# Side-chain replacements in an antibody Fv modelled against a dodecin domain-containing protein

The starting design is an antibody Fv of 231 residues, with no reliably predicted position on its target, a dodecin domain-containing protein from a Bacillota bacterium. All structures and all effects of sequence changes described here are computed, not measured.

Target sequence: MTVVKIIELLGESNTSWEDAVKNAVKSASSTVDNITGVEVLNMTAGVHDGDLTEYKANVQVAFAVKGTTER

Starting design: VH: QVQLQQSGSELVRPGASVKLSCKASGYTFTDYYMHWVKQRPGQGLEWIGTIDIEYDITYYDEKFKNKATLTVDTSSSTAFMQLSSLTSEDSAVYFCTRSEDTYSFVDGFDYWGQGTLVTVSA VL: QAVVTQESALTTSPGETVTLTCRSSTGAVLRRNYANWVQEKPDHFFTGLIGDTTNRLPGVPARFSGSLIGHKAALTITGAQTEDESVYFCALLFGLTLVFGGGTKLTVL

This is the structural model for those sequences.
């Protein structure tokens, strides 16, 4: 039986919110297999001299896992 | 009553491997993440990795990916950490600690084991 | 790799309010860095205090509280007691990597 597990994490970037999301997914993918989707919960950034910086995206990453009876 | 009981101290030679254990009691073992943490004198704490016991998924700090292997035996409610290719830098006290299995992978380290001293000596 | 920084030592007196801070090298600490606070008493006796930035763990005295203050995670002890003399560690999550601070030695005189 396949179950979808959700894990929540914060992605960061000096470039953009899209890059922050990609970094979060990349970080998760180095550890877990079968990522099926991502939901962006919120986006934040720092402001310096009127310019956006320090982009952060809080995301939930979904991935497929085997059910607990396979232990 | 929740307890995490760790195995006894280890004196080992460089290049060897050691397998530490953390036996859980007083709760449903598979409902919690188990974390492993290293403490060297003067170095504070270092997170080694975490195992999602329910799904047998392991998360490691990059520094420990080739050093530590986390496993469990659910029939005995025991978590294990194997350390390989030991060097003097692996001499430390190692702790297990749990957190509730939520979306937040690390939401509260409420109970800790007593620690296992590993000494790597020529 | 992110670095998490805490005060190395702080001194307070019984009955005083003291705040310990937890700073990230990557910028402001957010709610979603899931700040955790842990107390170490002598002989490696560790106890969790706070999870998810503000959530006091079961059995933890009400004088302990967690918050975000000035872009840092903070542990506040309102009305410090002599038994609160300990080392306090914070931990922050960056991606799927958990990073501990160096610990703050709190002395209560």
């Amino acid at each position: 039986m396949t179950v979808v597990k959700i894990i929540e994490l914060l992605g960061e970037s000096n470039t953009s919110w899209e890059d922050a999301v990609k970094n979060a997914v990349k970080s998760a993918s180095s550890t877990v297999d079968n990522i099926t989707g991502v939901e962006v919960l919120n986006m934040t950034a720092g402001v310096h001299d009127g310019d956006l910086t320090e982009y952060k995206a809080n995301v939930q990453v979904a991935f497929a896992v085997k059910g607990t009876t396979e232990r | 009553q929740v307890q995490l009981q760790q195995s006894g101290s280890e004196l080992v030679r460089p290049g060897a491997s050691v397998k530490l254990s953390c036996k859980a009691s007083g709760y449903t073992f598979t409902d919690y993440y188990m974390h492993w943490v290293k403490q060297r004198p003067g170095q504070g704490l270092e997170w080694i990795g975490t195992i999602d016991i329910e799904y047998d998924i392991t998360y490691y700090d990059e520094k420990f990916k080739n050093k530590a292997t986390l496993t469990v035996d659910t029939s005995s409610s025991t978590a294990f950490m194997q350390l390989s290719s030991l060097t003097s830098e692996d001499s430390a006290v190692y702790f297990c600690t749990r957190s509730e299995d939520t979306y937040s992978f690390v939401d509260g380290f409420d109970y800790w084991g007593q620690g296992t001293l590993v000494t790597v000596s020529a | 790799q992110a670095v998490v920084t805490q005060e190395s030592a702080l001194t307070t007196s019984p009955g005083e309010t003291v705040t310990l801070t937890c700073r990230s090298s990557t910028g402001a600490v957010l709610r979603r860095n899931y700040a955790n606070w842990v107390q170490e008493k002598p002989d490696h006796f560790f106890t969790g205090l706070i999870g998810d930035t503000t959530n006091r763990l079961p059995g933890v005295p009400a004088r302990f509280s967690g918050s975000l203050i000035g872009h840092k995670a903070a542990l506040t002890i309102t009305g410090a007691q002599t038994e609160d003399e300990s080392v306090y560690f914070c931990a922050l999550l960056f991606g799927l990597t958990l990073v501990f601070g160096g610990g703050t030695k709190l002395t209560v005189l």

Binder residues are labelled HC (heavy chain) or LC (light chain), and unlabelled residues belong to the target. Numbering is sequential along each chain. Each variant is built on and compared with the reference, the best design up to that point.

## LC G95I

The first replacement puts isoleucine in place of LC Gly95, a CDR-L3 residue with no assignable contacts. The variant scores below the starting design and is dropped. Its position on the target is also uncertain, so no interaction can explain the difference.

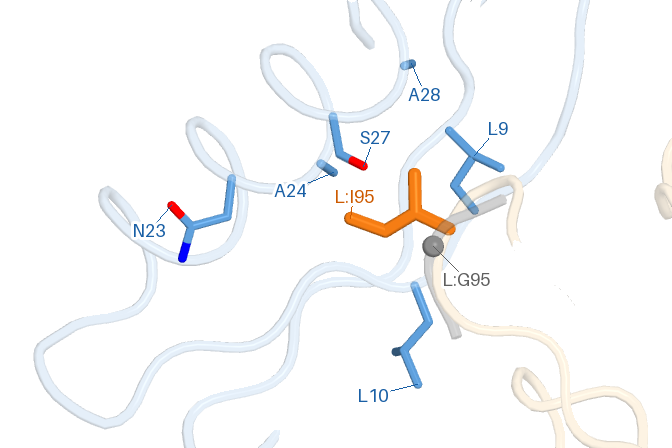
LC G95I near target Leu9, Leu10, Ser27 and Ala28, with the old side chain gray, the new one orange and target residues blue. Only one of the repeated predictions is pictured each time, with dashes for its possible hydrogen bonds; the text goes by what most predictions agree on, which may be fewer bonds.

## LC A28R

LC Ala28, in CDR-L1, likewise has no assignable partners. Arginine here is expected to enhance affinity, and the variant becomes the reference. LC Arg28 lies against Ala45, Glu54 and Lys56, forms a salt bridge with Glu54 and hydrogen-bonds to that residue's backbone. Its own backbone bonds to Glu54 and Lys56. The long, positively charged side chain probably anchors the loop on this acidic spot of the target's strands.

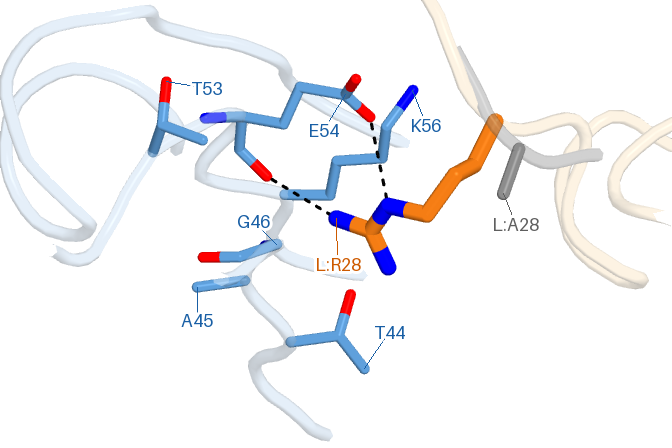
LC A28R with target Ala45, Glu54 and Lys56.

## HC Y103F

HC Tyr103, in CDR-H3, rests on Ile6 and shares a main-chain hydrogen bond with Glu8. With phenylalanine, the design scores below the reference. Both contacts survive removal of the hydroxyl, but LC Arg28 loses its packing on Glu54 and LC Leu96 its packing on Ile7. Any cost therefore seems indirect, and tyrosine stays.

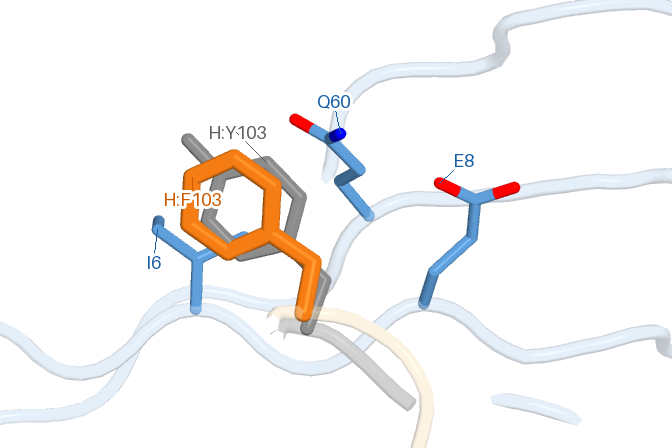
HC Y103F with target Ile6, Glu8 and Gln60.

## LC R32G

Glycine replaces LC Arg32, a CDR-L1 residue that forms a salt bridge with Glu8 and lies against Leu10 and Asn58. The variant scores above the reference and takes its place. LC Gly32 only grazes Leu10, while HC Tyr103 gains packing on Glu8. Removing the arginine may let CDR-H3 settle more closely, outweighing the lost salt bridge.

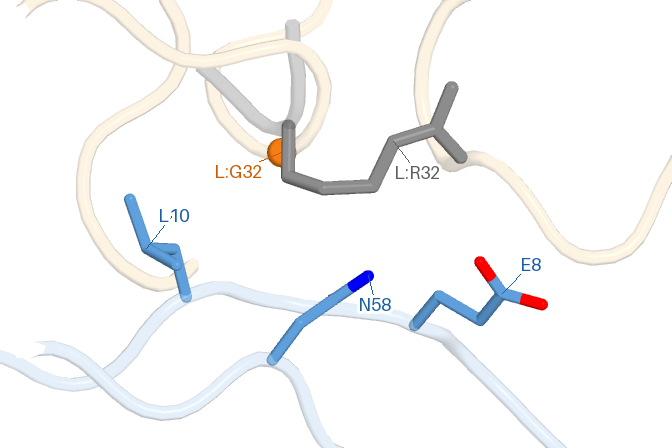
LC R32G with target Glu8, Leu10 and Asn58.

## LC R28K

LC Arg28 now hydrogen-bonds to Thr44 in addition to engaging Ala45, Glu54 and Lys56. Replacing it with lysine is expected to reduce affinity sharply. LC Lys28 retains only the backbone bond to Lys56, although HC Tyr55 gains contact with Val3. Positive charge alone appears insufficient, probably because lysine's amine cannot reproduce the spread of hydrogen bonds offered by arginine's flat guanidinium group.

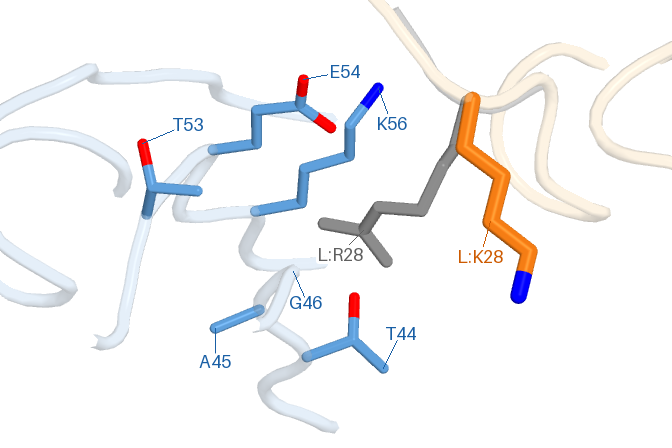
LC R28K with target Thr44, Ala45, Glu54 and Lys56.

## LC R28I

Isoleucine next replaces LC Arg28, with its network from Thr44 to Lys56. This variant scores below the reference. Only the backbone bond to Lys56 remains, as might be expected of a branched hydrocarbon unable to pair with Glu54. Elsewhere, HC Ile57 loses contact with Val65, and LC Leu96 loses its backbone bond to Ser27.

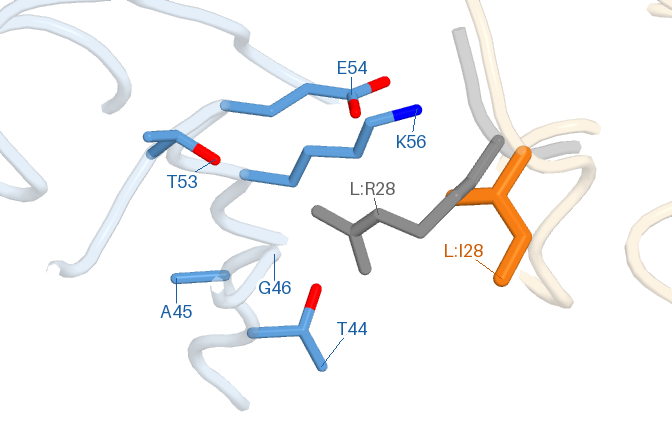
LC R28I with target Thr44, Ala45, Glu54 and Lys56.

## LC R28Y

Tyrosine offers a ring and a hydroxyl in place of LC Arg28 and its salt bridge to Glu54. The replacement is expected to reduce affinity. LC Tyr28 merely brushes Lys56, and nearby contacts shift: LC Thr26 gains a backbone bond to Lys56, and LC Leu30 trades Leu10 for Thr44. The Val65 and Ser27 contacts again disappear. Bulk seems no substitute for arginine's polar network.

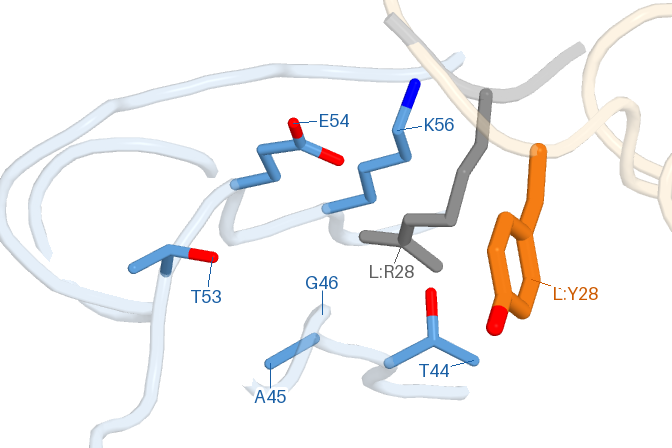
LC R28Y with target Thr44, Glu54 and Lys56.

## LC T26A

LC Thr26, in CDR-L1, hydrogen-bonds to Glu12. The alanine variant scores about level with the reference, which is retained. LC Ala26 gives up that bond and makes a backbone bond to Lys56, so the threonine's interaction is either minor or compensated. The Val65 and Ser27 contacts vanish here too, suggesting that they matter little.

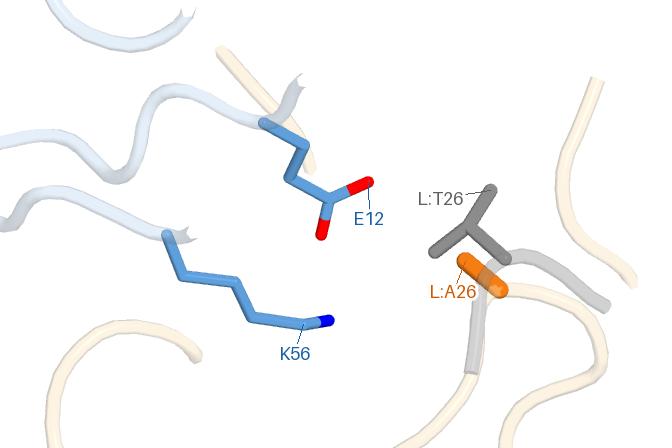
LC T26A with target Glu12 and Lys56.

## HC Y103F again

In the current reference, HC Tyr103 lies against Ile6, Glu8 and Gln60 and keeps its main-chain bond to Glu8. This time phenylalanine leaves predicted affinity essentially unchanged and is not adopted. The Gln60 contact goes, as does that of HC Ile57 with Val65, but the interactions with Ile6 and Glu8 persist. The hydroxyl's value apparently depends on the surrounding sequence.

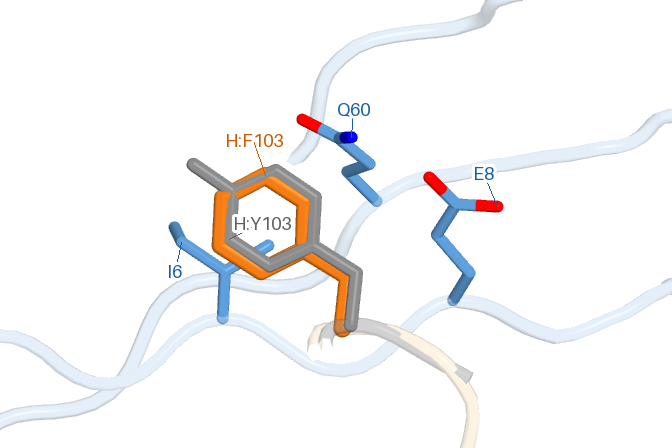
HC Y103F with target Ile6, Glu8 and Gln60.

## LC R28A

Restoring the original alanine removes the LC Arg28 side chain that reaches Thr44, Ala45 and Glu54. The variant scores below the reference. LC Ala28 keeps just the backbone bond to Lys56, and the Val65 contact is lost. Arginine's advantage thus holds alongside LC Gly32, and probably comes from its side-chain bonds.

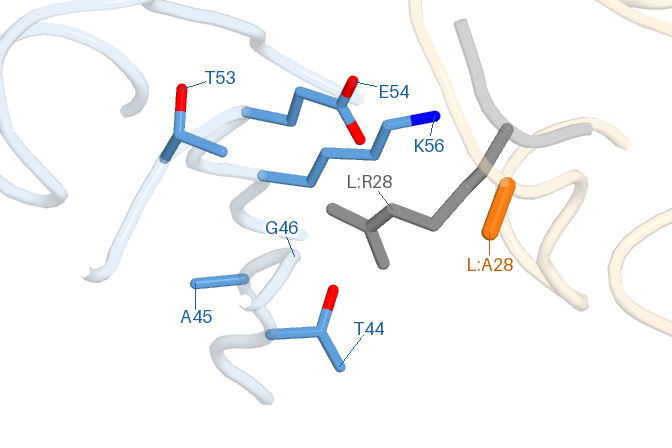
LC R28A with target Thr44, Ala45, Glu54 and Lys56.

## HC D52Y

HC Asp52, in CDR-H2, forms a salt bridge with Lys5. Tyrosine at this position is expected to reduce affinity. It hydrogen-bonds to Lys5, but HC Tyr33 loses its own bond to that lysine and HC Ile57 leaves Phe63 and Val65, while LC Leu30 gains Thr44. A compact carboxylate likely suits the lysine better than a large neutral ring.

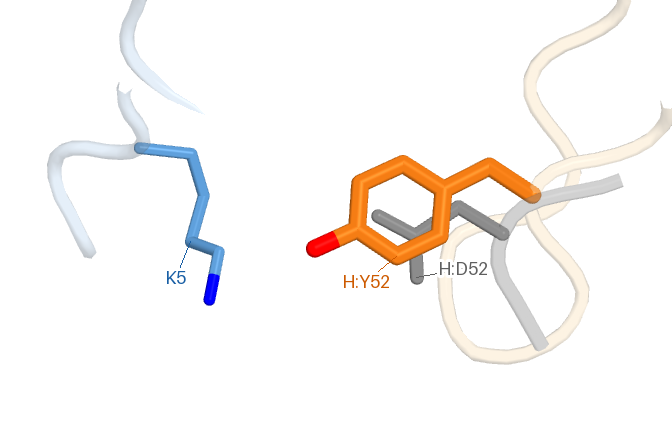
HC D52Y with target Lys5.

## LC L96Y

LC Leu96, in CDR-L3, sits between strand residue Ile7 and helix residue Ala28, with a backbone bond to Ser27. Its replacement by tyrosine scores below the reference. LC Tyr96 preserves all these contacts and adds Leu9, so they do not explain the decline. The rigid, polar-tipped ring may fit this hydrophobic patch less comfortably.

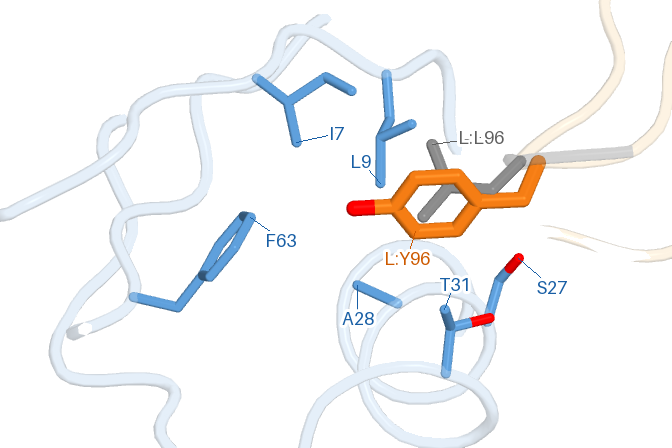
LC L96Y with target Ile7, Leu9, Ser27 and Ala28.

## LC N33W

Tryptophan replaces LC Asn33, a CDR-L1 residue in only slight contact with Leu10 and Glu12. The change is expected to reduce affinity. The indole lies against Leu10, Glu12 and Lys56, and HC Tyr55 and HC Thr74 gain Val3 and Arg71, respectively. However, LC Arg28 loses its bonds to Thr44 and Lys56 and its packing on Glu54. The added bulk probably disturbs this anchor.

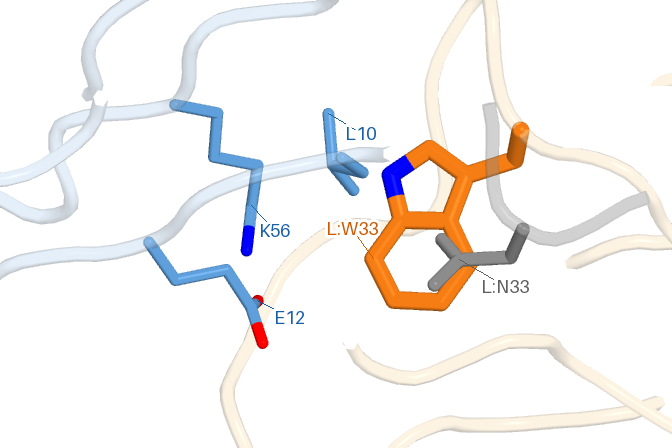
LC N33W with target Leu10, Glu12 and Lys56.

## LC T26R

Arginine replaces LC Thr26, the hydrogen-bond partner of Glu12. The variant scores above the reference and succeeds it. LC Arg26 forms a salt bridge with Glu12 and a backbone bond to Lys56, while the Val65 and Ser27 contacts are lost. Alanine produced the same backbone bond and losses without benefit, which points to the salt bridge as the source of the gain.

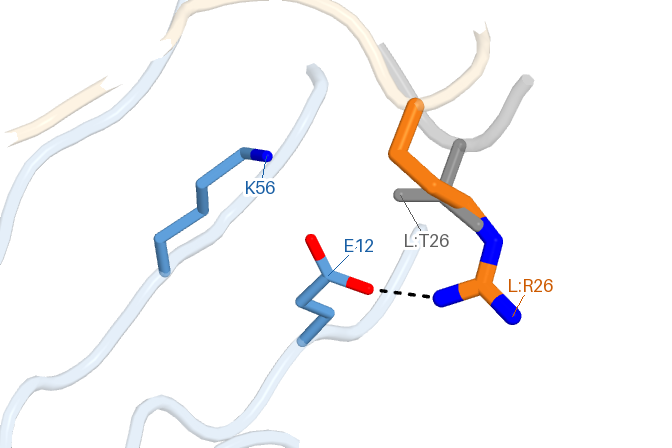
LC T26R with target Glu12 and Lys56.

## HC S104R/LC L30V

This variant replaces HC Ser104, a CDR-H3 residue with no persistent target contact, and LC Leu30, which rests on Leu10 and Lys56 from CDR-L1. Together the replacements are expected to enhance affinity, and both are kept. HC Arg104 only skims Glu8, and LC Val30 retains both of leucine's partners. LC Tyr34 gains a hydrogen bond to Asn58 and LC Arg28 gains packing on Lys56, although HC Tyr33 loses its bond to Lys5. CDR-L1 may sit more snugly, but neither replacement can be credited separately.

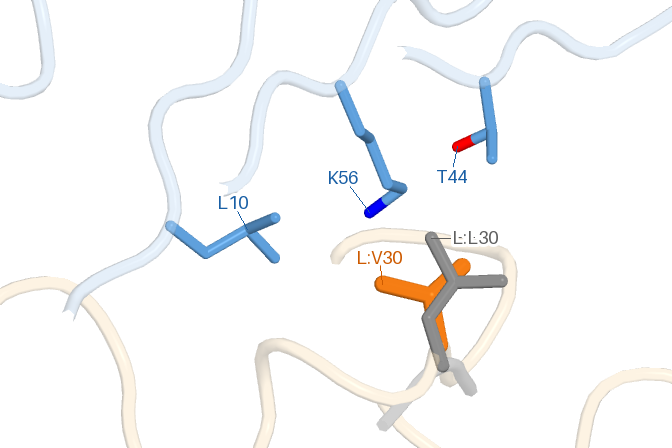
LC L30V with target Leu10, Thr44 and Lys56.

## The final design

The best design overall carries HC S104R and LC T26R/A28R/L30V/R32G. It scores far above the starting design, and its interface is predicted with confidence.

Final design: VH: QVQLQQSGSELVRPGASVKLSCKASGYTFTDYYMHWVKQRPGQGLEWIGTIDIEYDITYYDEKFKNKATLTVDTSSSTAFMQLSSLTSEDSAVYFCTRSEDTYRFVDGFDYWGQGTLVTVSA VL: QAVVTQESALTTSPGETVTLTCRSSRGRVVRGNYANWVQEKPDHFFTGLIGDTTNRLPGVPARFSGSLIGHKAALTITGAQTEDESVYFCALLFGLTLVFGGGTKLTVL

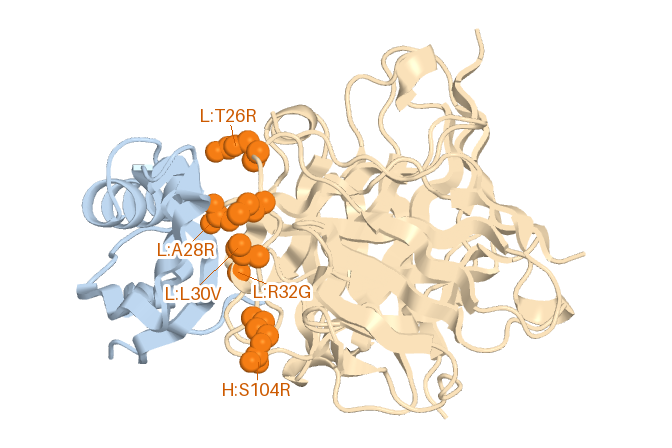
The final complex, with the target pale blue, the binder pale orange and side chains that differ from the start as orange spheres.

## What the predictions favor

The predictions favor charge pairing at separate points along the target's strands. The clearest preference is arginine at LC 28, bonding to Glu54, Thr44 and Lys56. Arginine at LC 26 pairs with Glu12, while HC Asp52 and the untested HC Asp101 meet Lys5.

Nonpolar and aromatic side chains complete the modelled interface. LC Leu96 covers Ile7, Leu9 and Ala28, and LC Val30 rests on Leu10 and Lys56. HC Tyr103 lies on Ile6, Glu8 and Gln60, with phenylalanine at best its equal. Among positions never varied, LC Tyr34 bonds to Glu8 and Asn58, HC Phe105 covers Ile7, and HC Tyr55, HC Ile57 and HC Tyr59 reach Val65, Phe63 and Thr31/Val32, respectively.

The predictions discourage lysine, isoleucine, tyrosine or alanine at LC 28, and the large rings tried at HC 52, LC 33 and LC 96. They also prefer glycine to arginine at LC 32, suggesting that a salt bridge or added packing helps only when it leaves room for the neighboring interactions.